A patch that mixes greasy and charged side chains is an awkward thing to bind. Its leucines and proline need to be covered, while the arginines and acids beside them need polar partners or continued access to water. This one belongs to a DNA-binding protein from an Actinomycetota bacterium, and the binder is a nanobody.

The target sequence: MRRRGTEVADTRPALLCGGEPVAIAEVLPRRRVVVLGQVTHMRARPTDGIPSLAVTISDGTGAVTAVWTGRRAIGGITLGRRLAVEGVGRLVGDRLEFTNPSYELQP

The starting nanobody: EVQLVESGGGLVQAGGSLGLSCSASGLDSRPVIMGWYRQAPGKQREFVARIFSSGIAAYADTVKGRFTISRDNAKNTVYLQMNSLKPEDTAVYYCSSVNENDDEYWGQGTLVTVSS

Modelled complex:
């Protein structure tokens, strides 16, 4: 993705795969995508003795939920945090979810 | 067999209005996201609008305030009301559906031509 010099003209976050964020409204399942948004909701709960953390992010065009299994919390992920996630989405009921996506905390 | 069929396309003068509809049939799973995309000659297909079965909708910036997406879940039908049409809206409009199994379906498209 990033073919520019090292520079300041590209203000979008760099993720491990280097992909450009897409608007959450345009996310479709079965595609690896990068999304950037703010945490608007968080819920931690046990499931079958294995905890999980569900984090909803919004970019103003929509919302998606990232779920990490095996954790009740992730350092730096708090309400209002800007967060980039990268992964393949799935429909779970009426919402798009990313299971165990890569992530980067944003300022 | 799954089919999405768009209808309502045609020729309209700038400033006019046009309503599109798209019916899904032969489905083996429930549509969750239904949407509209468009492709103008020589350009890439672009997002126009989408709506979840819950009724939550989103729009491309170029159509906000002029286009309205809606759906009838009982009929598996999605609609696009296009007002204040501009020549730039000329395109083939494609209906899309993403169903519970993450299966993705597309219609054949309906041509909308906006003339001055």
């Amino acid at each position: 993705m990033r073919r520019r010099g090292t520079e300041v003209a590209d203000t979008r976050p760099a993720l491990l795969c280097g992909g450009e964020p897409v608007a959450i409204a345009e996310v479709l399942p079965r595609r690896r995508v990068v999304v950037l948004g703010q945490v608007t909701h968080m819920r931690a709960r046990p499931t079958d003795g294995i905890p999980s953390l569900a984090v909803t992010i919004s970019d103003g065009t929509g919302a998606v939920t990232a779920v990490w299994t095996g954790r009740r919390a992730i350092g730096g992920i708090t309400l209002g945090r800007r967060l980039a996630v990268e992964g393949v989405g799935r429909l779970v009921g009426d919402r798009l979810e990313f299971t165990n996506p890569s992530y980067e905390l944003q300022p | 067999e799954v089919q999405l069929v768009e209808s309502g396309g045609g020729l309209v003068q700038a400033g006019g209005s046009l309503g599109l509809s798209c019916s899904a049939s032969g489905l083996d799973s429930r549509p969750v996201i239904m949407g509209w995309y468009r492709q103008a000659p020589g350009k890439q297909r672009e997002f126009v609008a989408r709506i979840f079965s819950s009724g939550i909708a989103a729009y491309a910036d170029t159509v906000k305030g002029r286009f309205t997406i809606s759906r009838d879940n009982a009929k598996n039908t999605v609609y696009l009301q296009m007002n204040s049409l501009k020549p730039e809206d000329t395109a083939v409009y494609y209906c899309s559906s993403v169903n519970e199994n993450d299966d993705e379906y597309w219609g054949q498209g309906t041509l909308v031509t906006v003339s001055s």

All structures and binding effects here come from computation, not measurement. Residues are numbered sequentially along each chain, without an antibody numbering scheme. Each mutant is compared with the parent, the best design up to that point.

## Three changes in CDR3

What would you expect N101->Y/D102->Y/E104->I to do to binding? It is predicted to weaken it greatly. In the parent, N101 makes a backbone hydrogen bond to target R30, and E104 forms a salt bridge with target R31. D102 rests against the target's P29, R30 and R90 and hydrogen bonds to its L91 backbone. The mutant has no reliable binding pose, perhaps because it strips acids from a loop facing arginines, so the parent stays.

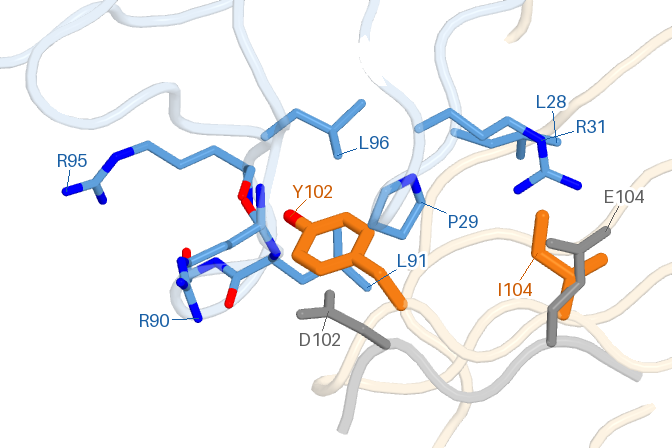
D102->Y and E104->I on the parent's pose near target P29, R31, R90 and L91, with old side chains gray, new ones orange and target residues blue. Throughout, dashed lines are the polar contacts of just the one model drawn; the discussion ignores those that don't recur across predictions.

## Tyrosine at 50

Suppose R50->Y is introduced in CDR2: what happens? Binding would probably fall sharply. The binder's R50 lies against target A25, in a helix, and hydrogen bonds to its backbone. A rigid tyrosine may be unable to reproduce the reach of that flexible arm. No dependable complex emerges, and R50 is kept.

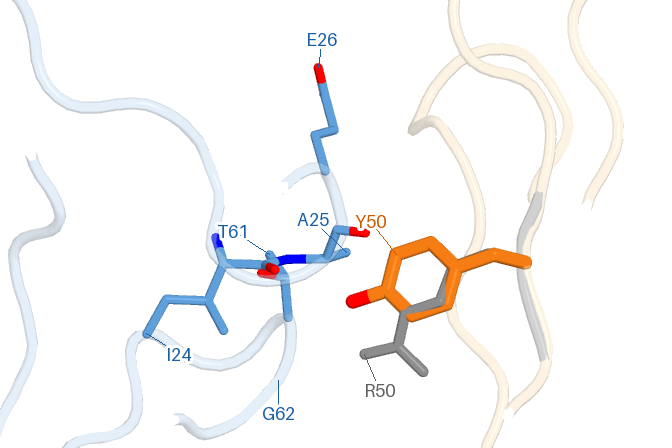
R50->Y laid onto the parent's pose, beside target A25, E26 and T61.

## Isoleucine at 100

Is E100->I a gain, a loss or neutral? A large predicted loss. E100 in CDR3 has no lasting contact with the target, yet the mutant fails to settle on the site and is dropped. The contacts do not explain this, though a branched, greasy residue might alter the loop's shape.

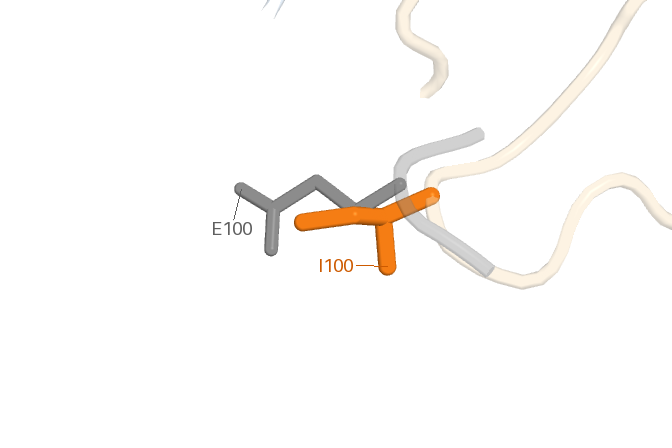
E100->I, with no target residue close enough to draw.

## Phenylalanine at 32

What should V32->F do to the strength of binding? Probably reduce it a great deal. V32 in CDR1 nestles against target L91 and D94. Phenylalanine is also hydrophobic but much larger, and it may not fit there. Its placement on the target is uncertain, so valine stays.

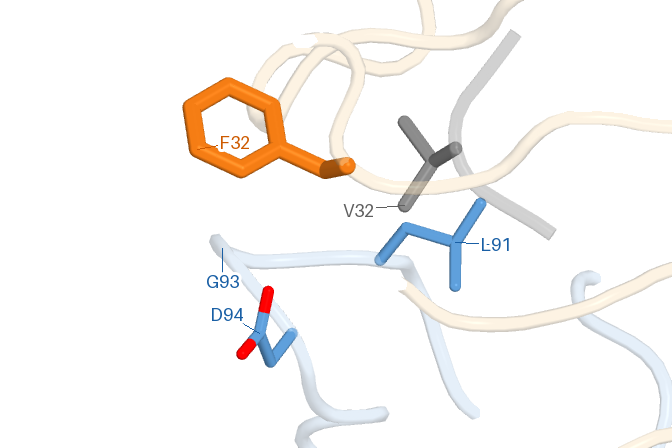
V32->F beside target L91, G93 and D94.

## Valine and two bases

If the binder carries F52->V/A58->K/E100->R, how does it fare? Far worse, by prediction. In CDR2, F52 covers target D94 and L96 and A58 grazes target A25 and T61, while E100 in CDR3 holds nothing steadily. Shrinking the ring and adding positive charge against an arginine-rich site could each hurt. With no trustworthy pose to tell them apart, all three are discarded.

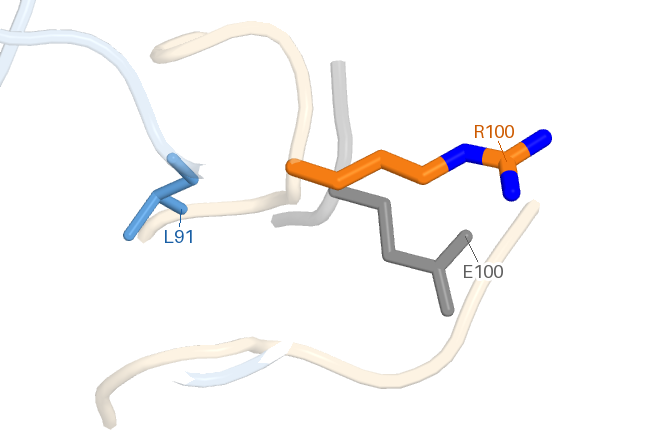
E100->R laid onto the parent's pose, near target L91.

## Valine at 33

Gain, loss or neutral for I33->V? A loss, and a large one in the model. The binder's I33, in CDR1, presses on target L91. Valine is only one carbon smaller, but it yields no convincing complex, which suggests that covering this leucine takes isoleucine's full length. The parent stands.

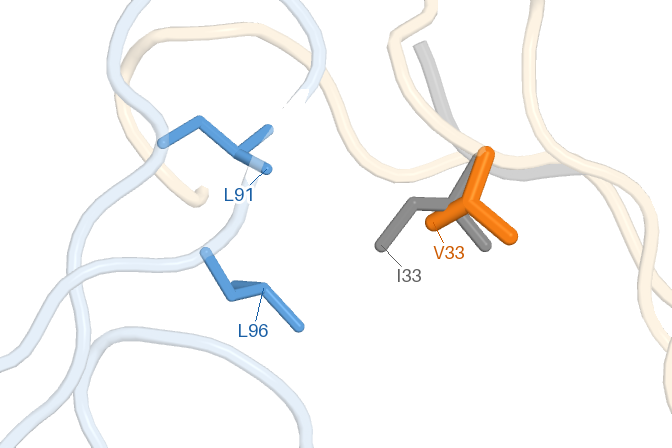
I33->V laid onto the parent's pose, facing target L91 and L96.

## Glutamate at 58

What would you expect from A58->E? Much weaker predicted binding. The binder's A58 only brushes target A25 and T61, and the mutant finds no secure position. Target E26 is nearby and could repel an acid, but the earlier lysine mutant also fared badly, so limited room may be the simpler reading. Alanine is retained.

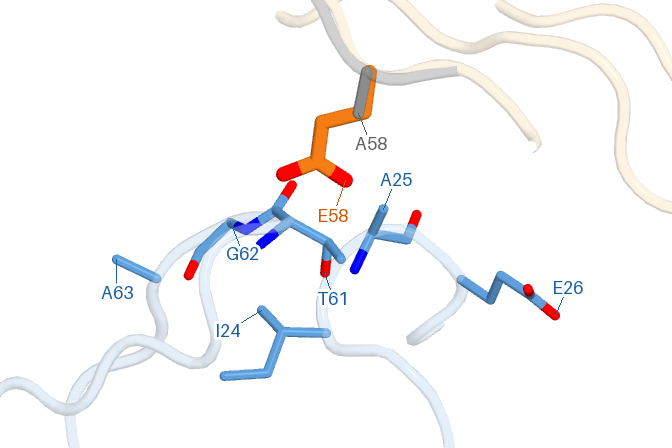
A58->E laid onto the parent's pose, near target A25, E26 and T61.

## Threonine at 102

Suppose D102->T is made on its own: what follows? Binding would likely drop steeply. The binder's aspartate sits among target P29, R30 and R90 while hydrogen bonding to the target's L91 backbone. Threonine can hydrogen bond too, but it is branched and neutral, probably a poorer match for a spot flanked by arginines. The pose becomes unreliable, and D102 stays.

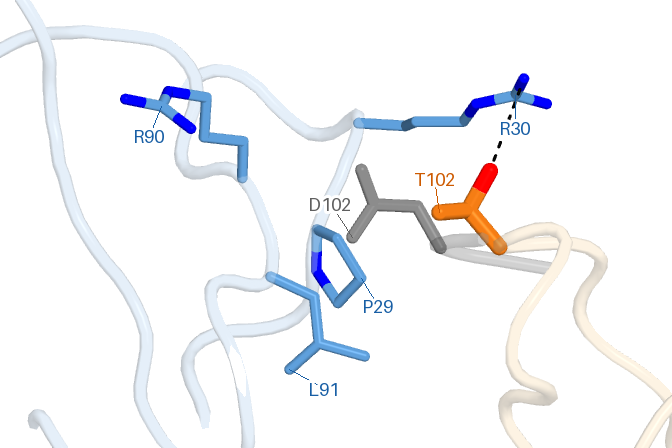
D102->T among target P29, R30, R90 and L91.

## Across CDR1 and CDR3

How would you class R30->Y/I33->V/D102->Y? As a heavy predicted loss. The binder's R30 gives up the charge behind its salt bridge to target D94, I33 shortens over target L91, and D102 becomes a bulky ring beside target R30 and R90. No firm pose remains, and the parent is unchanged. Since I33->V does badly alone, this says little about either tyrosine.

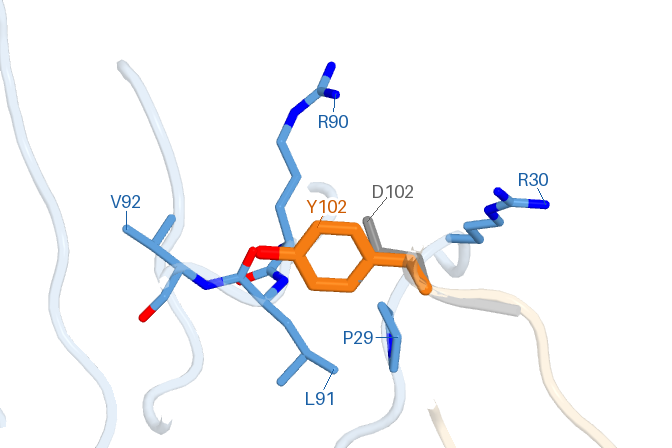
D102->Y laid onto the parent's pose, near target P29, R30, R90 and L91.

## One change in each loop

What is R30->G/F52->Y/V98->T likely to do? Weaken binding severely, the model suggests. Glycine removes the binder's salt bridge to target D94. The other mutations put hydroxyls where F52 meets target D94 and L96 and where V98 meets target P29, which can be costly if they end up buried without partners. The mutant cannot be placed with confidence and is set aside, with no single mutation to blame.

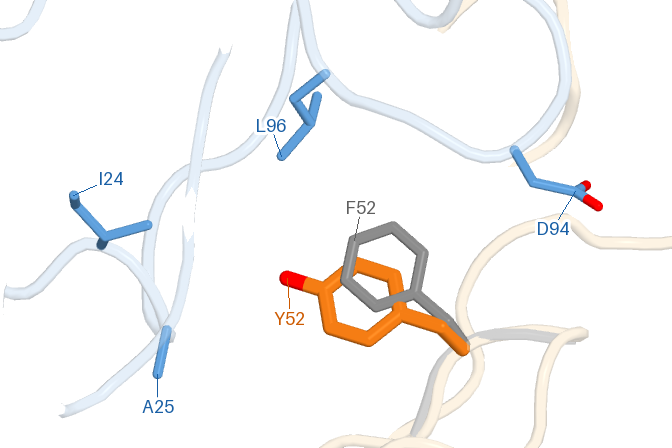
F52->Y laid onto the parent's pose, near target A25, D94 and L96.

## Along CDR3

Suppose we introduce E100->M/N101->Q/E104->Y: what becomes of binding? It would probably be far weaker. The binder's E100 has no stable partner, and N101 binds target R30 through a backbone bond that glutamine could in principle keep. The clearest sacrifice is the salt bridge from E104 to target R31, although it is not tested alone. The predicted complex is doubtful, so the parent carries on.

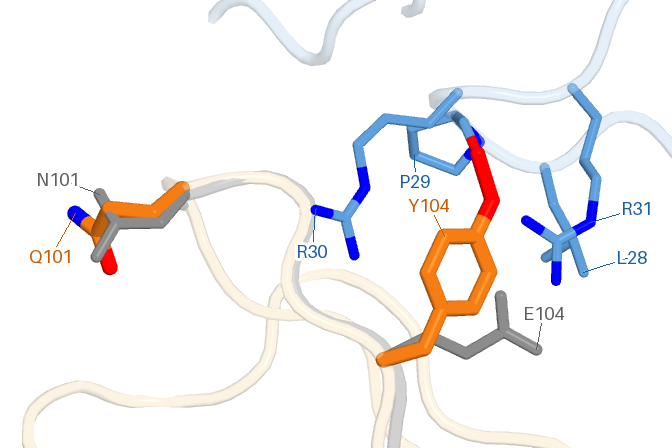
E104->Y and N101->Q near target P29, R30 and R31.

## Positions 53, 98 and 103

Does S53->K/V98->I/D103->N count as gain, loss or neutral? Loss, by a wide computed margin. In the parent, S53 hydrogen bonds to target D94, V98 leans on target P29, and D103 pairs with target R30. The mutant enlarges the first two and neutralizes the third, and any of these might explain its lack of a clear pose. None is kept.

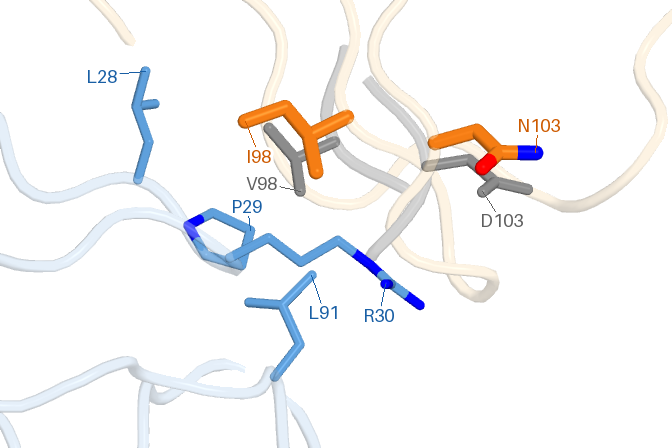
V98->I and D103->N near target P29, R30 and L91.

## Positions 28, 54 and 100

What would you expect D28->T/S54->D/E100->S to do? It is predicted to strengthen binding greatly. None of the three original residues has a steady hold on the target. Afterward, T28 in CDR1 still has none, S100 in CDR3 just reaches target L91, and D54 in CDR2 forms a new salt bridge with target R95. That bridge is the most obvious explanation, though the mutations arrive together and the credit cannot be divided. This mutant becomes the parent.

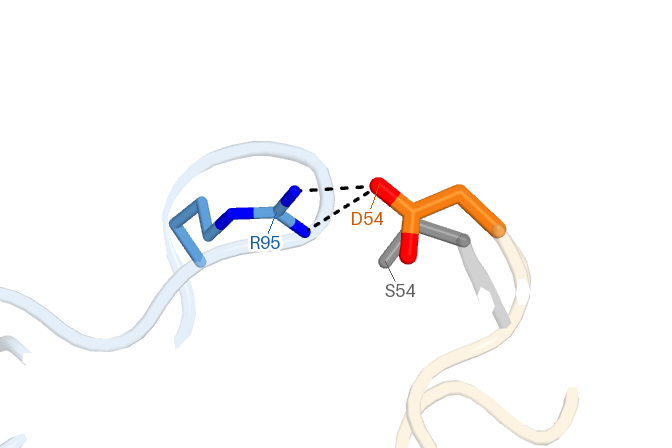
S54->D beside target R95.

## Glutamine at 54

Suppose the new parent receives D54->Q: what happens? Binding would likely weaken dramatically. Glutamine is polar, but it is longer than aspartate and has no charge to pair with target R95. The complex loses its well-defined pose, which supports the idea that the salt bridge matters. D54 stays.

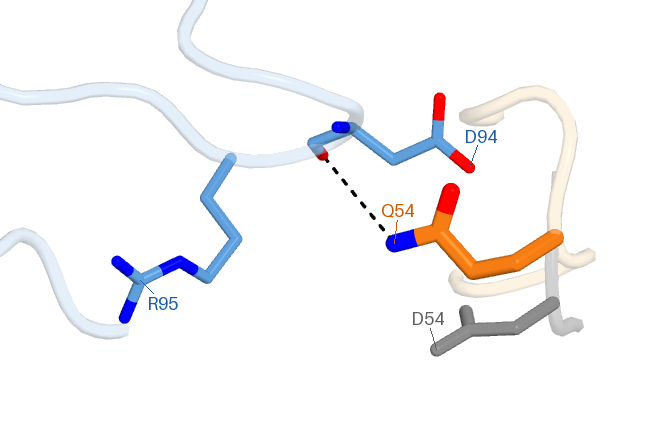
D54->Q near target D94 and R95.

## Three changes in CDR2

Is F52->H/S53->N/D54->W a gain, a loss or neutral? A major loss in the prediction. The parent's F52 rests on target D94, S53 hydrogen bonds to that same residue, and D54 pairs with target R95. Tryptophan could in principle stack against an arginine, but this mutant shows no credible binding mode and is dropped. Losing the acid may be enough to explain it, as with D54->Q.

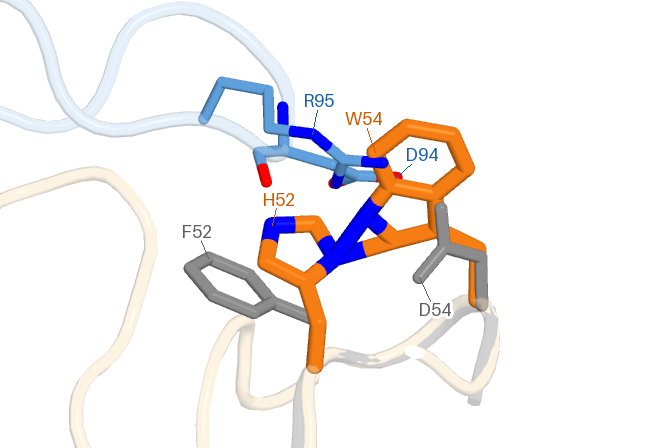
F52->H and D54->W laid onto the parent's pose, near target D94 and R95.

## Aspartate at 56

What should we expect of I56->D? Stronger predicted binding. I56 in CDR2 only skims target R95, and the aspartate makes no persistent contact at all, while the binder's F52 stops resting on target D94. The contacts therefore do not explain the gain. Swapping a largely idle greasy side chain for negative charge near an arginine may help at a distance. This mutant is the new parent.

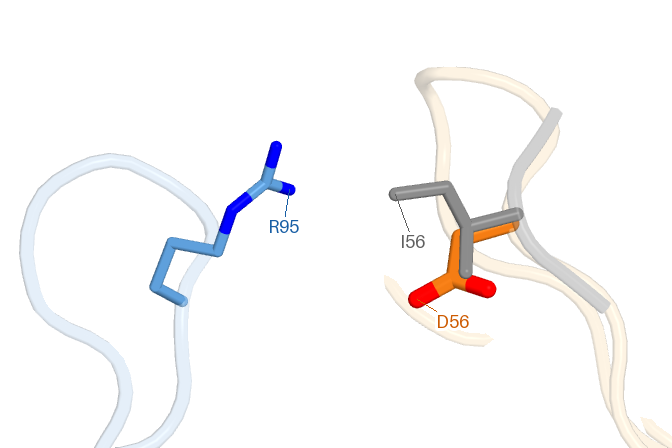
I56->D near target R95.

## Leucine at 32

If V32->L is introduced, what happens to binding? It would probably suffer badly. The binder's valine fits against target L91 and D94, and the extra carbon and different branching of leucine leave no assured pose. Together with the phenylalanine result, this points to a tight space. Valine remains.

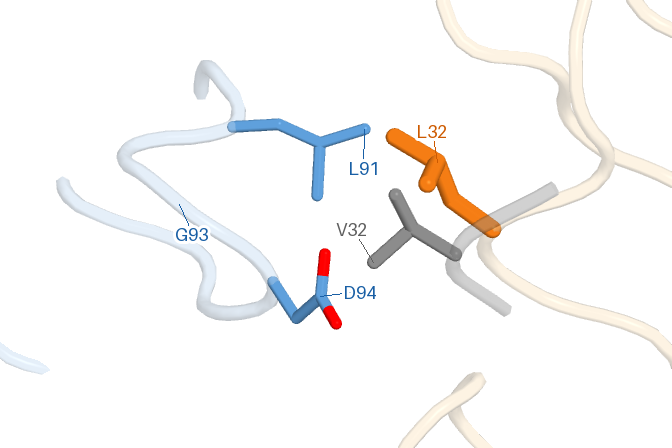
V32->L beside target L91, G93 and D94.

## What this target wants

The best design is the starting nanobody with D28->T/S54->D/I56->D/E100->S. It is predicted to bind far better than the start, with a confidently modelled interface.

Its sequence: EVQLVESGGGLVQAGGSLGLSCSASGLTSRPVIMGWYRQAPGKQREFVARIFSDGDAAYADTVKGRFTISRDNAKNTVYLQMNSLKPEDTAVYYCSSVNSNDDEYWGQGTLVTVSS

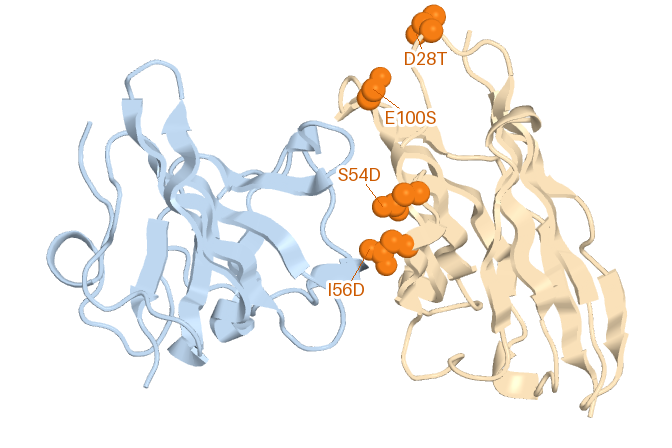
The final complex, with the target pale blue, the binder pale orange and the side chains that differ from the start as orange spheres.

The predictions favor acids facing the target's arginines: binder D54 for R95, D103 for R30, E104 for R31, and D102 between R30 and R90, where it also bonds to the L91 backbone. D54 and D102 have the most direct support, from single mutations. Aspartate is also preferred to isoleucine at binder position 56, without a direct contact. Elsewhere, the binder's R30 and S53 hold target D94, its R50 reaches the backbone of target A25, and its N101 backbone bonds to target R30.

The hydrophobic contacts appear to need an exact fit. On the binder, that means compact V32 and full-length I33 against target L91, I33 and F52 against target L96, V98 against target P29, and framework F47 against target E26. The predictions argue against enlarging binder positions 32 or 58, trimming 33, putting tyrosine at 50 or isoleucine at 100, and neutralizing the acids that face arginines.